The starting design was a 73-residue minibinder of four helices, modelled against a DUF2594 domain-containing protein from Herbaspirillum. All structures and binding effects described here are computational estimates that experiments would have to confirm.

Target sequence: MEKEEPMSNPDTTSAAMQYIMTMLLQRLDATGAVKLDEMIAGVQSDLQACIDPTPAVQETFKETLTLLRFARNCGTGQ

Starting binder sequence: SSLEELWRELRGMNKEELVDILAEKFSEEELREFLDYVRSQIEGPLGRNPHYRRGLKVVEEVLEKAIEKKEKN

Backbone model:
């Protein structure tokens, strides 16, 4: 099933989508539709509580926090 | 720095303006790929967090509206 045509450029596509998602979250927070601080706090709490000790999941949580905080800083010009 | 320049251009846009820009800047195929990505994140380990999931659901809604706009025009 996955050998047909599923993964031409997964890393490139994922990075571009992650970037666009982060941009959208920042702009939606600025309008009040999203609460970026609550999202950051939630992911940080889950990471600290170690709800999933799988190393890949922990890395995903850490990378997400880094991107969300970076987006927050770019929105404020920091 | 190019990331910072892009975010400055988007500063001040409301939700409807974001829908319009996404519909203008991206193809329907690209928007559907992005929608699939967002839905996969909702179902992944990050989506177990209700605050993160709620934010992703708003992004999902914006993408769905952008696709609808392209299909109607």
């Amino acid at each position: 099933m996955e050998k047909e045509e599923p993964m031409s450029n997964p890393d490139t596509t994922s990075a571009a989508m992650q970037y666009i998602m982060t941009m959208l979250l920042q702009r939606l927070d600025a309008t009040g539709a999203v609460k970026l601080d609550e999202m950051i706090a939630g992911v940080q709490s889950d990471l600290q509580a170690c709800i999933d000790p799988t190393p890949a999941v922990q890395e995903t949580f850490k990378e997400t926090l880094t991107l969300l905080r970076f987006a927050r800083n770019c929105g404020t010009g920091q | 720095s190019s990331l910072e320049e892009l975010w400055r251009e988007l500063r001040g846009m409301n939700k409807e303006e974001l829908v319009d820009i996404l519909a203008e800047k991206f193809s329907e195929e690209e928007l559907r790929e992005f929608l699939d990505y967002v839905r996969s994140q909702i179902e992944g380990p990050l989506g177990r967090n209700p605050h993160y999931r709620r934010g992703l659901k708003v992004v999902e809604e914006v993408l769905e509206k952008a696709i609808e706009k392209k299909e109607k025009n």

The binder's first three helices lay along a largely hydrophobic stretch of target helix, from Met17 to Leu28. Binder Leu6 and Trp7 rested on target Met23, while binder Phe34 and Tyr37 shared target Met17 and Met21. The loop after helix 3 reached a second patch around target Phe61, and Tyr52, on binder helix 4, sat among target Met39, Val43, Thr64 and Leu68. Polar contacts included hydrogen bonds from binder Asn49 to target Gly42 and Asp46.

Each variant carried two binder mutations and was compared with the reference, meaning the best design up to that point.

The first variant combined Leu6→Met with Tyr37→Met, and it ranked worse than the starting design. In helix 1, the new methionine had no steady target contact, whereas leucine had rested on Met23. In helix 3, Tyr37 had spanned target Met17, Gln18 and Met21, but its replacement kept only Met21. Flexible chains probably covered these surfaces less well than a branched side chain and a broad ring.

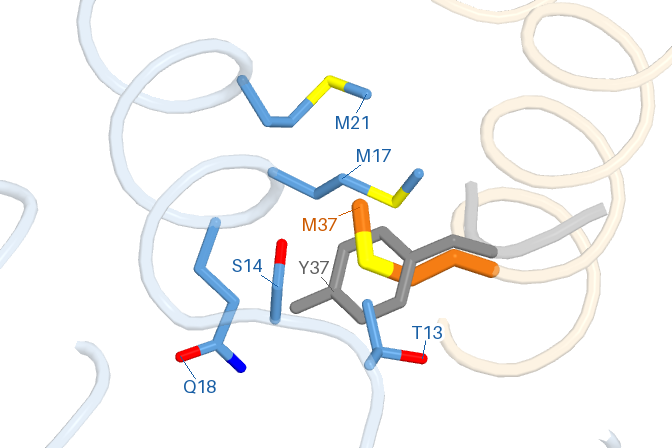
Tyr37→Met beside target Met17, Gln18 and Met21, with the old side chain in gray, the new one in orange and target residues in blue. In every panel, a dashed line is a polar contact in that particular model; the discussion ignores those that don't recur across predictions.

With Arg48→Trp and Gly55→Tyr, predicted binding was sharply reduced. The complex could not be modelled with confidence, so only the old contacts offer clues. Loop residue Arg48 had formed a salt bridge with target Asp52, which tryptophan cannot do. Gly55, in helix 4, had just grazed target Leu25, Val34 and Met39, and there may have been no room for a ring.

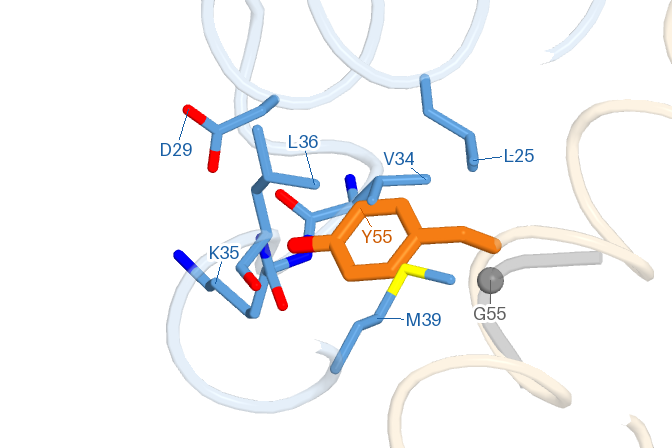
Gly55→Tyr, laid onto the earlier design's pose, near target Leu25, Val34 and Met39.

Val58→Ala and Val59→Tyr, both in helix 4, scored below the reference. Alanine scarcely reached target Leu28 and Val34, against which valine had packed. Tyr59 left target Leu25 for Met21 and Leu24, and binder Phe34 lost its contact with those same residues. The new ring seems to have competed for a surface that was already covered.

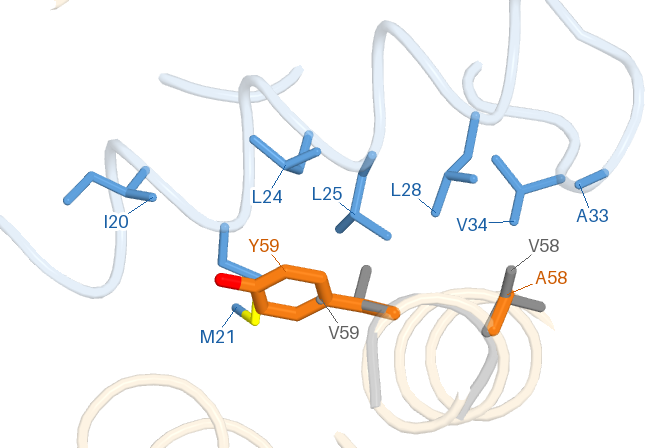
Val58→Ala and Val59→Tyr among target Met21, Leu24, Leu25, Leu28 and Val34.

Gln41→Tyr together with Tyr52→Phe outperformed the starting design in silico, and this variant became the reference. Gln41, in helix 3, had made no consistent contact, whereas tyrosine packed on target Met21. Phe52 kept the same target neighbours as before: Met39, Val43, Thr64 and Leu68. Removing a hydroxyl from such a nonpolar pocket could lower the cost of burial, though either mutation might account for the gain.

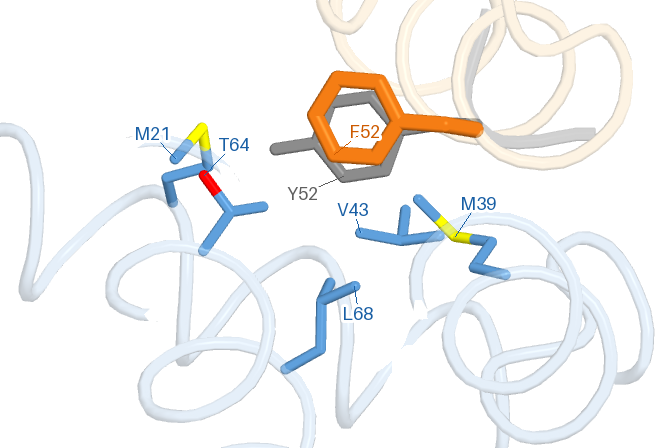
Tyr52→Phe surrounded by target Met39, Val43, Thr64 and Leu68.

The pairing of Trp7→Arg and Tyr37→Phe ranked better, and both mutations were carried forward. In the reference, Trp7 had touched target Thr22, Met23, Gln26 and Cys74. Arginine kept only Met23 but hydrogen-bonded to the backbone of the target's terminal Gln78, using both its nonpolar stem and its polar tip. Phe37 retained the tyrosine's contacts and added target Ser14. Their separate contributions could not be told apart.

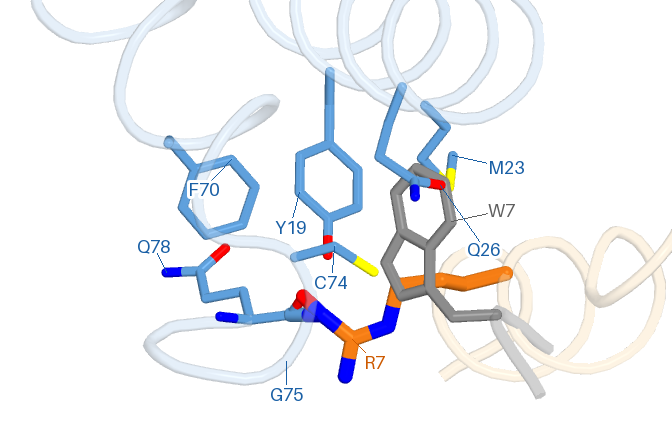
Trp7→Arg near target Met23, Gln26, Cys74 and Gln78.

Arg7→Leu with Phe37→Ile scored far below this new reference. Leucine still met target Met23 but had no polar tip to offer Gln78. Isoleucine reached only target Met17, leaving Ser14, Gln18 and Met21. Neighbouring contacts went too, including binder Phe34 on target Leu24 and a hydrogen bond from binder Tyr41 to target Gln18. Hydrophobicity alone was apparently no substitute for shape and reach.

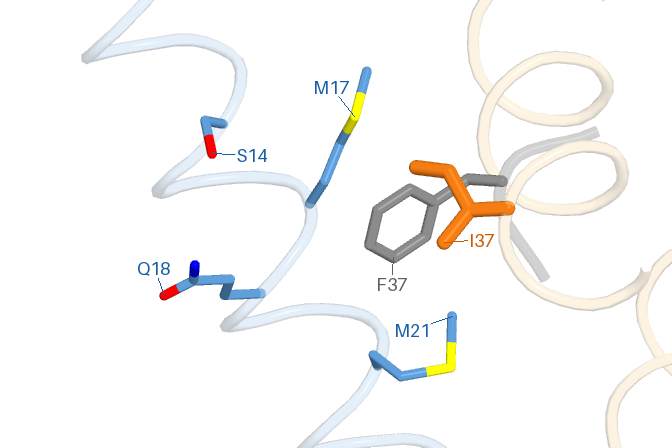
Phe37→Ile alongside target Ser14, Met17, Gln18 and Met21.

A variant carrying Phe34→Leu and Phe37→Glu underperformed in silico. Both rings had lain on the target's methionine-rich helix. Leu34 held target Met17 and Ile20 but fell short of Met21 and Leu24, while Glu37 only brushed target Gln18. Binder Val38 picked up target Met21 as binder Tyr41 let go of it. Aromatic faces pair well with methionine, which may explain why a smaller chain and a charged one did less well.

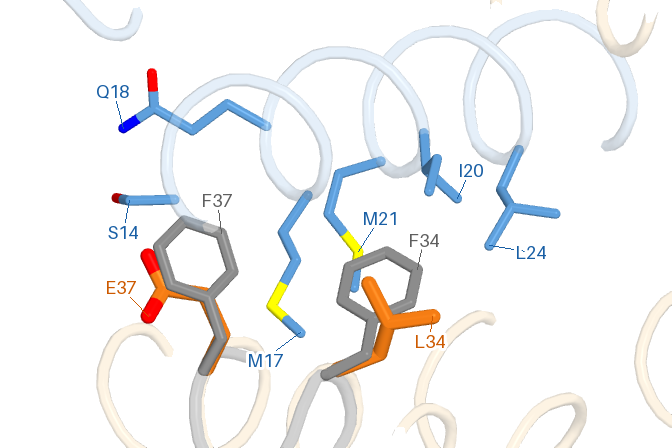
Phe34→Leu and Phe37→Glu facing target Met17, Gln18, Ile20, Met21 and Leu24.

Leu10→Ala and Asn49→Thr ranked much worse. Ala10, in helix 1, still touched target Arg27, but the backbone hydrogen bonds from binder positions 10 and 13 to that arginine disappeared. In the loop, Thr49 kept the bond to target Asp46 and gained contact with Val43, yet lost asparagine's bond to the Gly42 backbone. Weakening two separate polar anchors is a plausible reason for the drop.

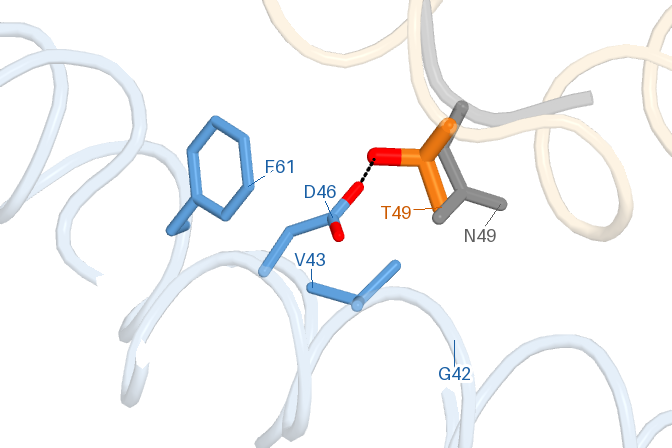
Asn49→Thr next to target Gly42, Val43 and Asp46.

Predicted binding was greatly reduced by Arg7→Lys combined with Phe52→Tyr. Lysine preserved the charge and the packing on target Met23, but not the bond to Gln78. Tyrosine returned a hydroxyl to the pocket with no change of neighbours, and binder Phe26 slipped off target Ile20. The result is consistent with a preference for phenylalanine at 52, although these modest contact changes hardly explain its size.

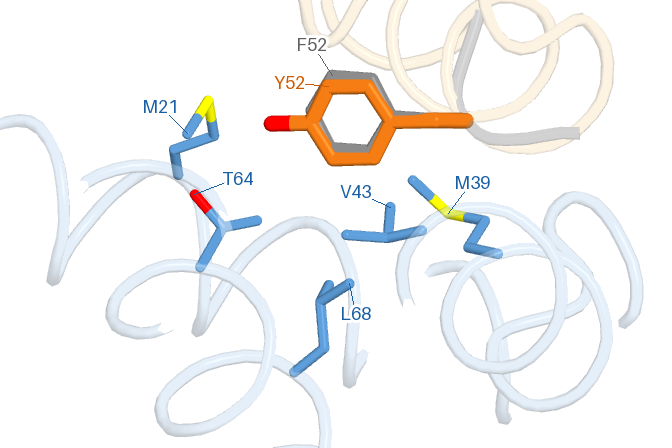
Phe52→Tyr amid target Met39, Val43, Thr64 and Leu68.

Arg11→Tyr plus Asn49→His fell far below the reference in the ranking. No reliable arrangement of the two chains emerged. Arg11, in the loop after helix 1, had only skimmed target Arg27, whereas Asn49 had bonded to target Gly42 and Asp46. That makes the histidine the likelier culprit, since its ring may not reproduce the amide's geometry, but this remains an inference.

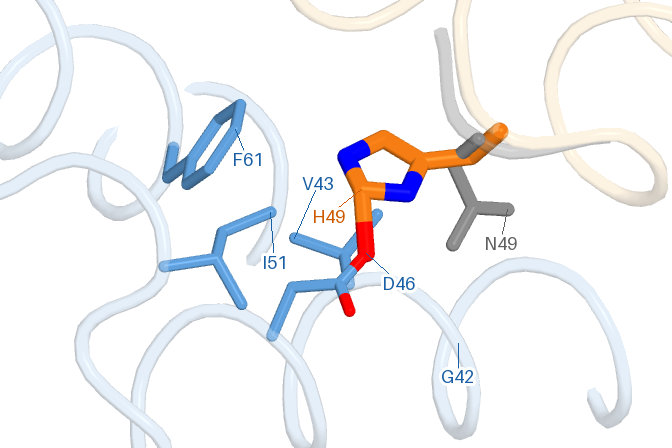
Asn49→His with target Gly42, Val43 and Asp46.

When Arg7→Lys was paired with Leu10→Phe, the variant ranked far worse. Lys7 again touched target Met23 without bonding to Gln78. Phe10 spread across target Met23, Leu24 and Arg27, but the backbone hydrogen bond that Leu10 had made to Arg27 was gone. The larger ring may have nudged the backbone out of position, so wider contact need not mean a better fit.

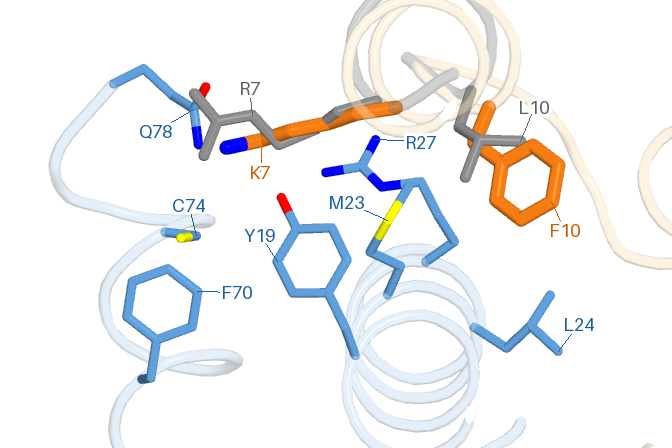
Arg7→Lys and Leu10→Phe near target Met23, Leu24, Arg27 and Gln78.

Arg7→Ile and Phe37→Trp underperformed heavily in silico. The modelled complex was too uncertain for new contacts to be read. Isoleucine cannot supply the side-chain hydrogen bond that arginine had made to target Gln78, and tryptophan may have been too large for the space phenylalanine had filled against target Ser14, Met17, Gln18 and Met21.

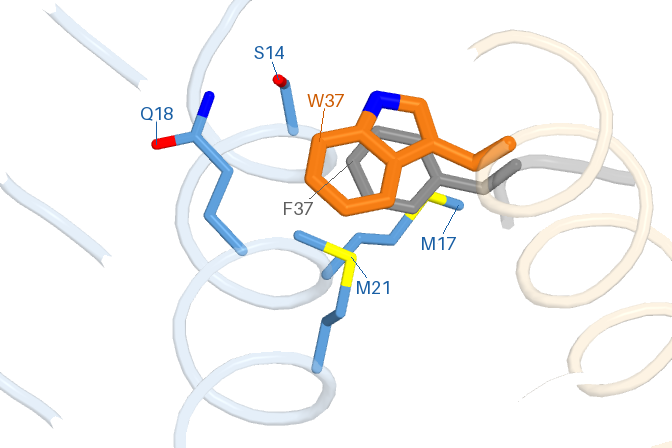
Phe37→Trp with target Ser14, Met17, Gln18 and Met21.

Leu46→Ala with Leu56→Met scored above the reference and replaced it. In the loop, alanine gave up target Val43 and Thr64 but kept Phe61, and neighbouring binder Pro45 gained target Thr60. In helix 4, methionine retained target Met21 and extended to Met39. Binder Tyr41 lost its bond to target Gln18. The smaller residue may have let the loop settle, or the longer one may have filled a gap between target helices.

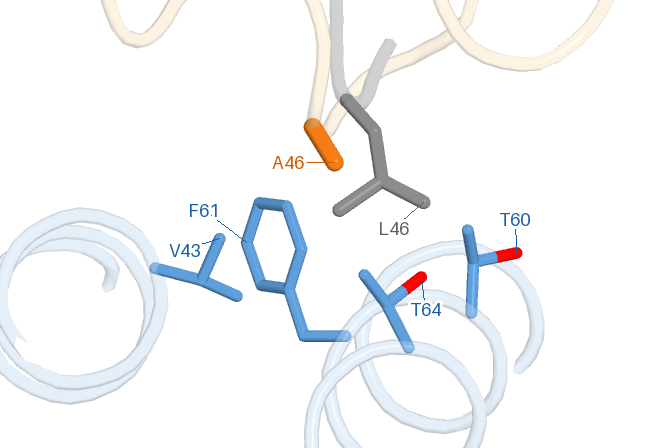
Leu46→Ala beside target Val43, Thr60, Phe61 and Thr64.

The combination of Arg7→Met and Phe52→Leu left predicted binding much reduced. By now Arg7 showed only packing on target Met23, which methionine preserved. Leu52, however, kept just target Val43 and lost Met39, Thr64 and Leu68. Binder Tyr41 gained target Thr64, while binder Asn49 stopped packing on target Asp46. An underfilled pocket is the most visible explanation, though losing arginine's charge could also have mattered.

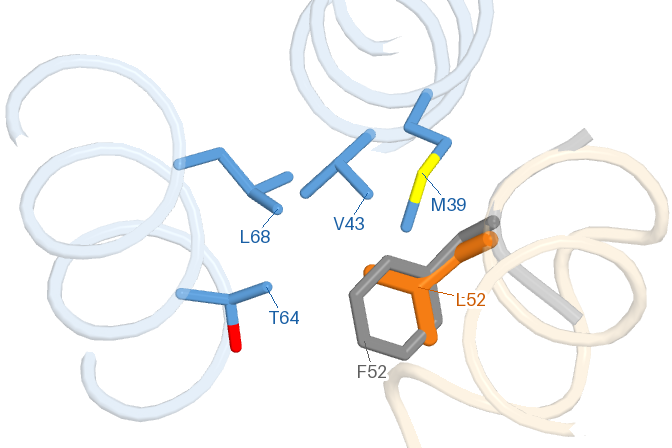
Phe52→Leu among target Met39, Val43, Thr64 and Leu68.

Phe52→Ile and Gly55→Gln, a turn apart in helix 4, scored well below the reference. The model gave no trustworthy placement for this binder. Isoleucine lacks the breadth of the ring that had spanned the pocket from target Met39 to Leu68. Glutamine added a polar side chain where glycine had lightly touched target Val34 and Met39, and, like tyrosine earlier, it may have crowded the interface.

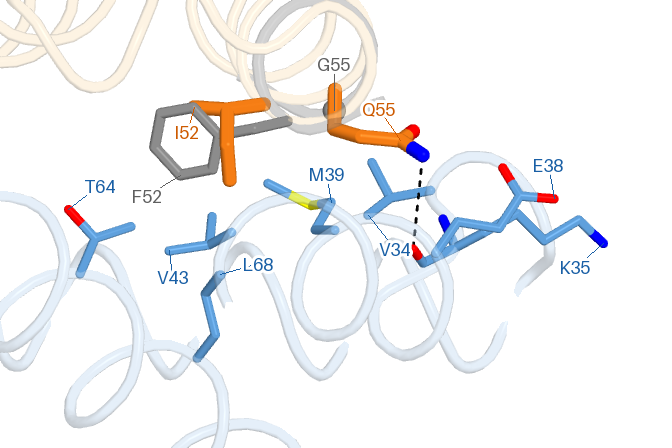
Phe52→Ile and Gly55→Gln with target Val34, Met39, Val43, Thr64 and Leu68.

Glu33→Met alongside Tyr41→Leu ranked worse. Position 33, in helix 3, made only glancing contact with target Met17 before and after. Tyr41 had bridged target Met21 and Leu67, whereas leucine held neither. Binder Phe34 also lost target Leu24, and binder Met56 lost target Met21. This suggests that the tyrosine both reached the target and supported the packing around it.

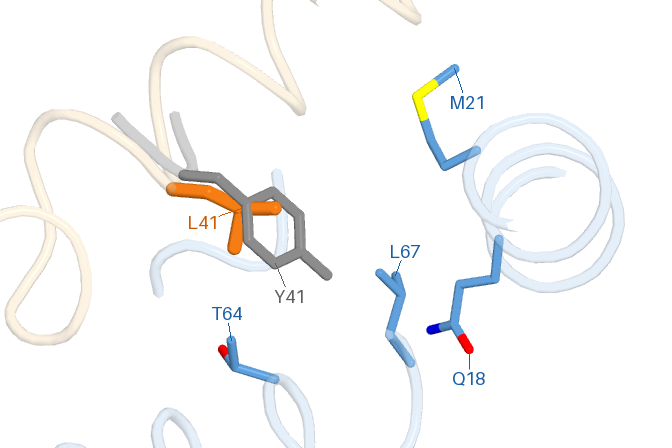
Tyr41→Leu near target Gln18, Met21, Thr64 and Leu67.

Leu3→Gly and Leu18→Met underperformed the reference in silico. Glycine removed helix 1's contact with target Tyr19, and it also tends to loosen helices. Met18, in helix 2, stayed on target Arg27 and Leu28 but lost Leu24. Binder Leu10 left target Met23, binder Val62 left target Leu28, and the backbone bond from binder Met13 to target Arg27 vanished, suggesting that this whole side sat less snugly.

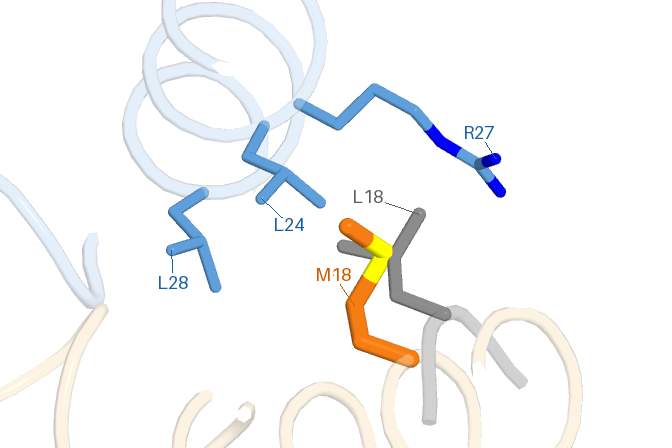
Leu18→Met against target Leu24, Arg27 and Leu28.

With Leu3→Ile and Leu18→Lys, the variant scored far below the reference. Isoleucine failed to hold target Tyr19. Lysine, like methionine, kept target Arg27 and Leu28 without Leu24, but it also placed a positive charge near the arginine. Binder Leu10 lost target Met23, and the backbones of both Leu10 and Met13 lost their bonds to Arg27. Charge repulsion may have added to the poorer packing.

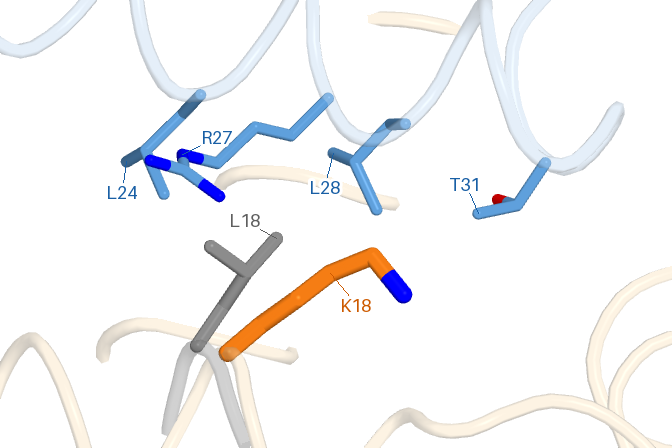
Leu18→Lys beside target Leu24, Arg27, Leu28 and Thr31.

The best design overall was therefore the variant that introduced Leu46→Ala and Leu56→Met, having inherited Trp7→Arg, Tyr37→Phe, Gln41→Tyr and Tyr52→Phe. It ranked far better than the starting design, and its interface was predicted with confidence.

Final binder sequence: SSLEELRRELRGMNKEELVDILAEKFSEEELREFLDFVRSYIEGPAGRNPHFRRGMKVVEEVLEKAIEKKEKN

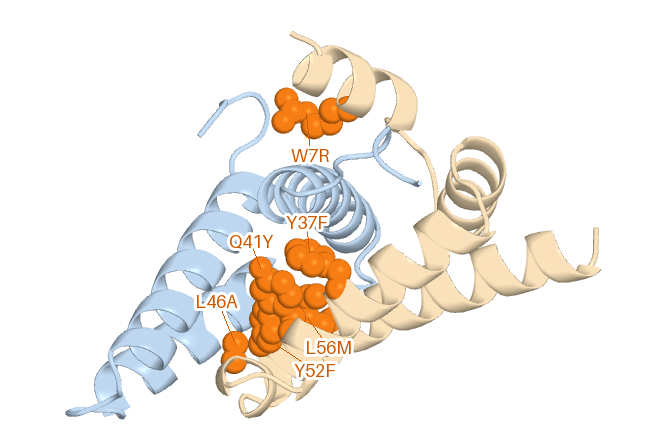
The whole final complex, with the target in pale blue, the binder in pale orange and side chains that differ from the start as orange spheres.

Because mutations always came in pairs, the preferences at single positions remain inferences. Above all, the predictions favor aromatic coverage of this target's hydrophobic surfaces. Binder Phe34, Phe37 and Tyr41 surround target Met21, and binder Phe52 fills the pocket formed by target Met39, Val43, Thr64 and Leu68. Variants that replaced these rings with aliphatic or charged side chains ranked worse, as did those with tryptophan at 37 or a restored hydroxyl at 52.

Around that core, the predictions favor leucines at binder positions 3, 6, 10 and 18, valines at 58 and 59, and alanine at 46 together with methionine at 56. They also favor keeping the polar anchors: binder Asn49 against target Gly42 and Asp46, and the backbone of binder Leu10 and Met13 against target Arg27. Arginine is the best-supported choice at binder position 7, although its bond to target Gln78 did not persist and so cannot fully explain that preference. The changes to avoid, on these predictions, are added bulk at binder positions 55 and 59, a positive charge at 18, and any trade of a well-placed hydrogen bond at 10 or 49 for extra packing.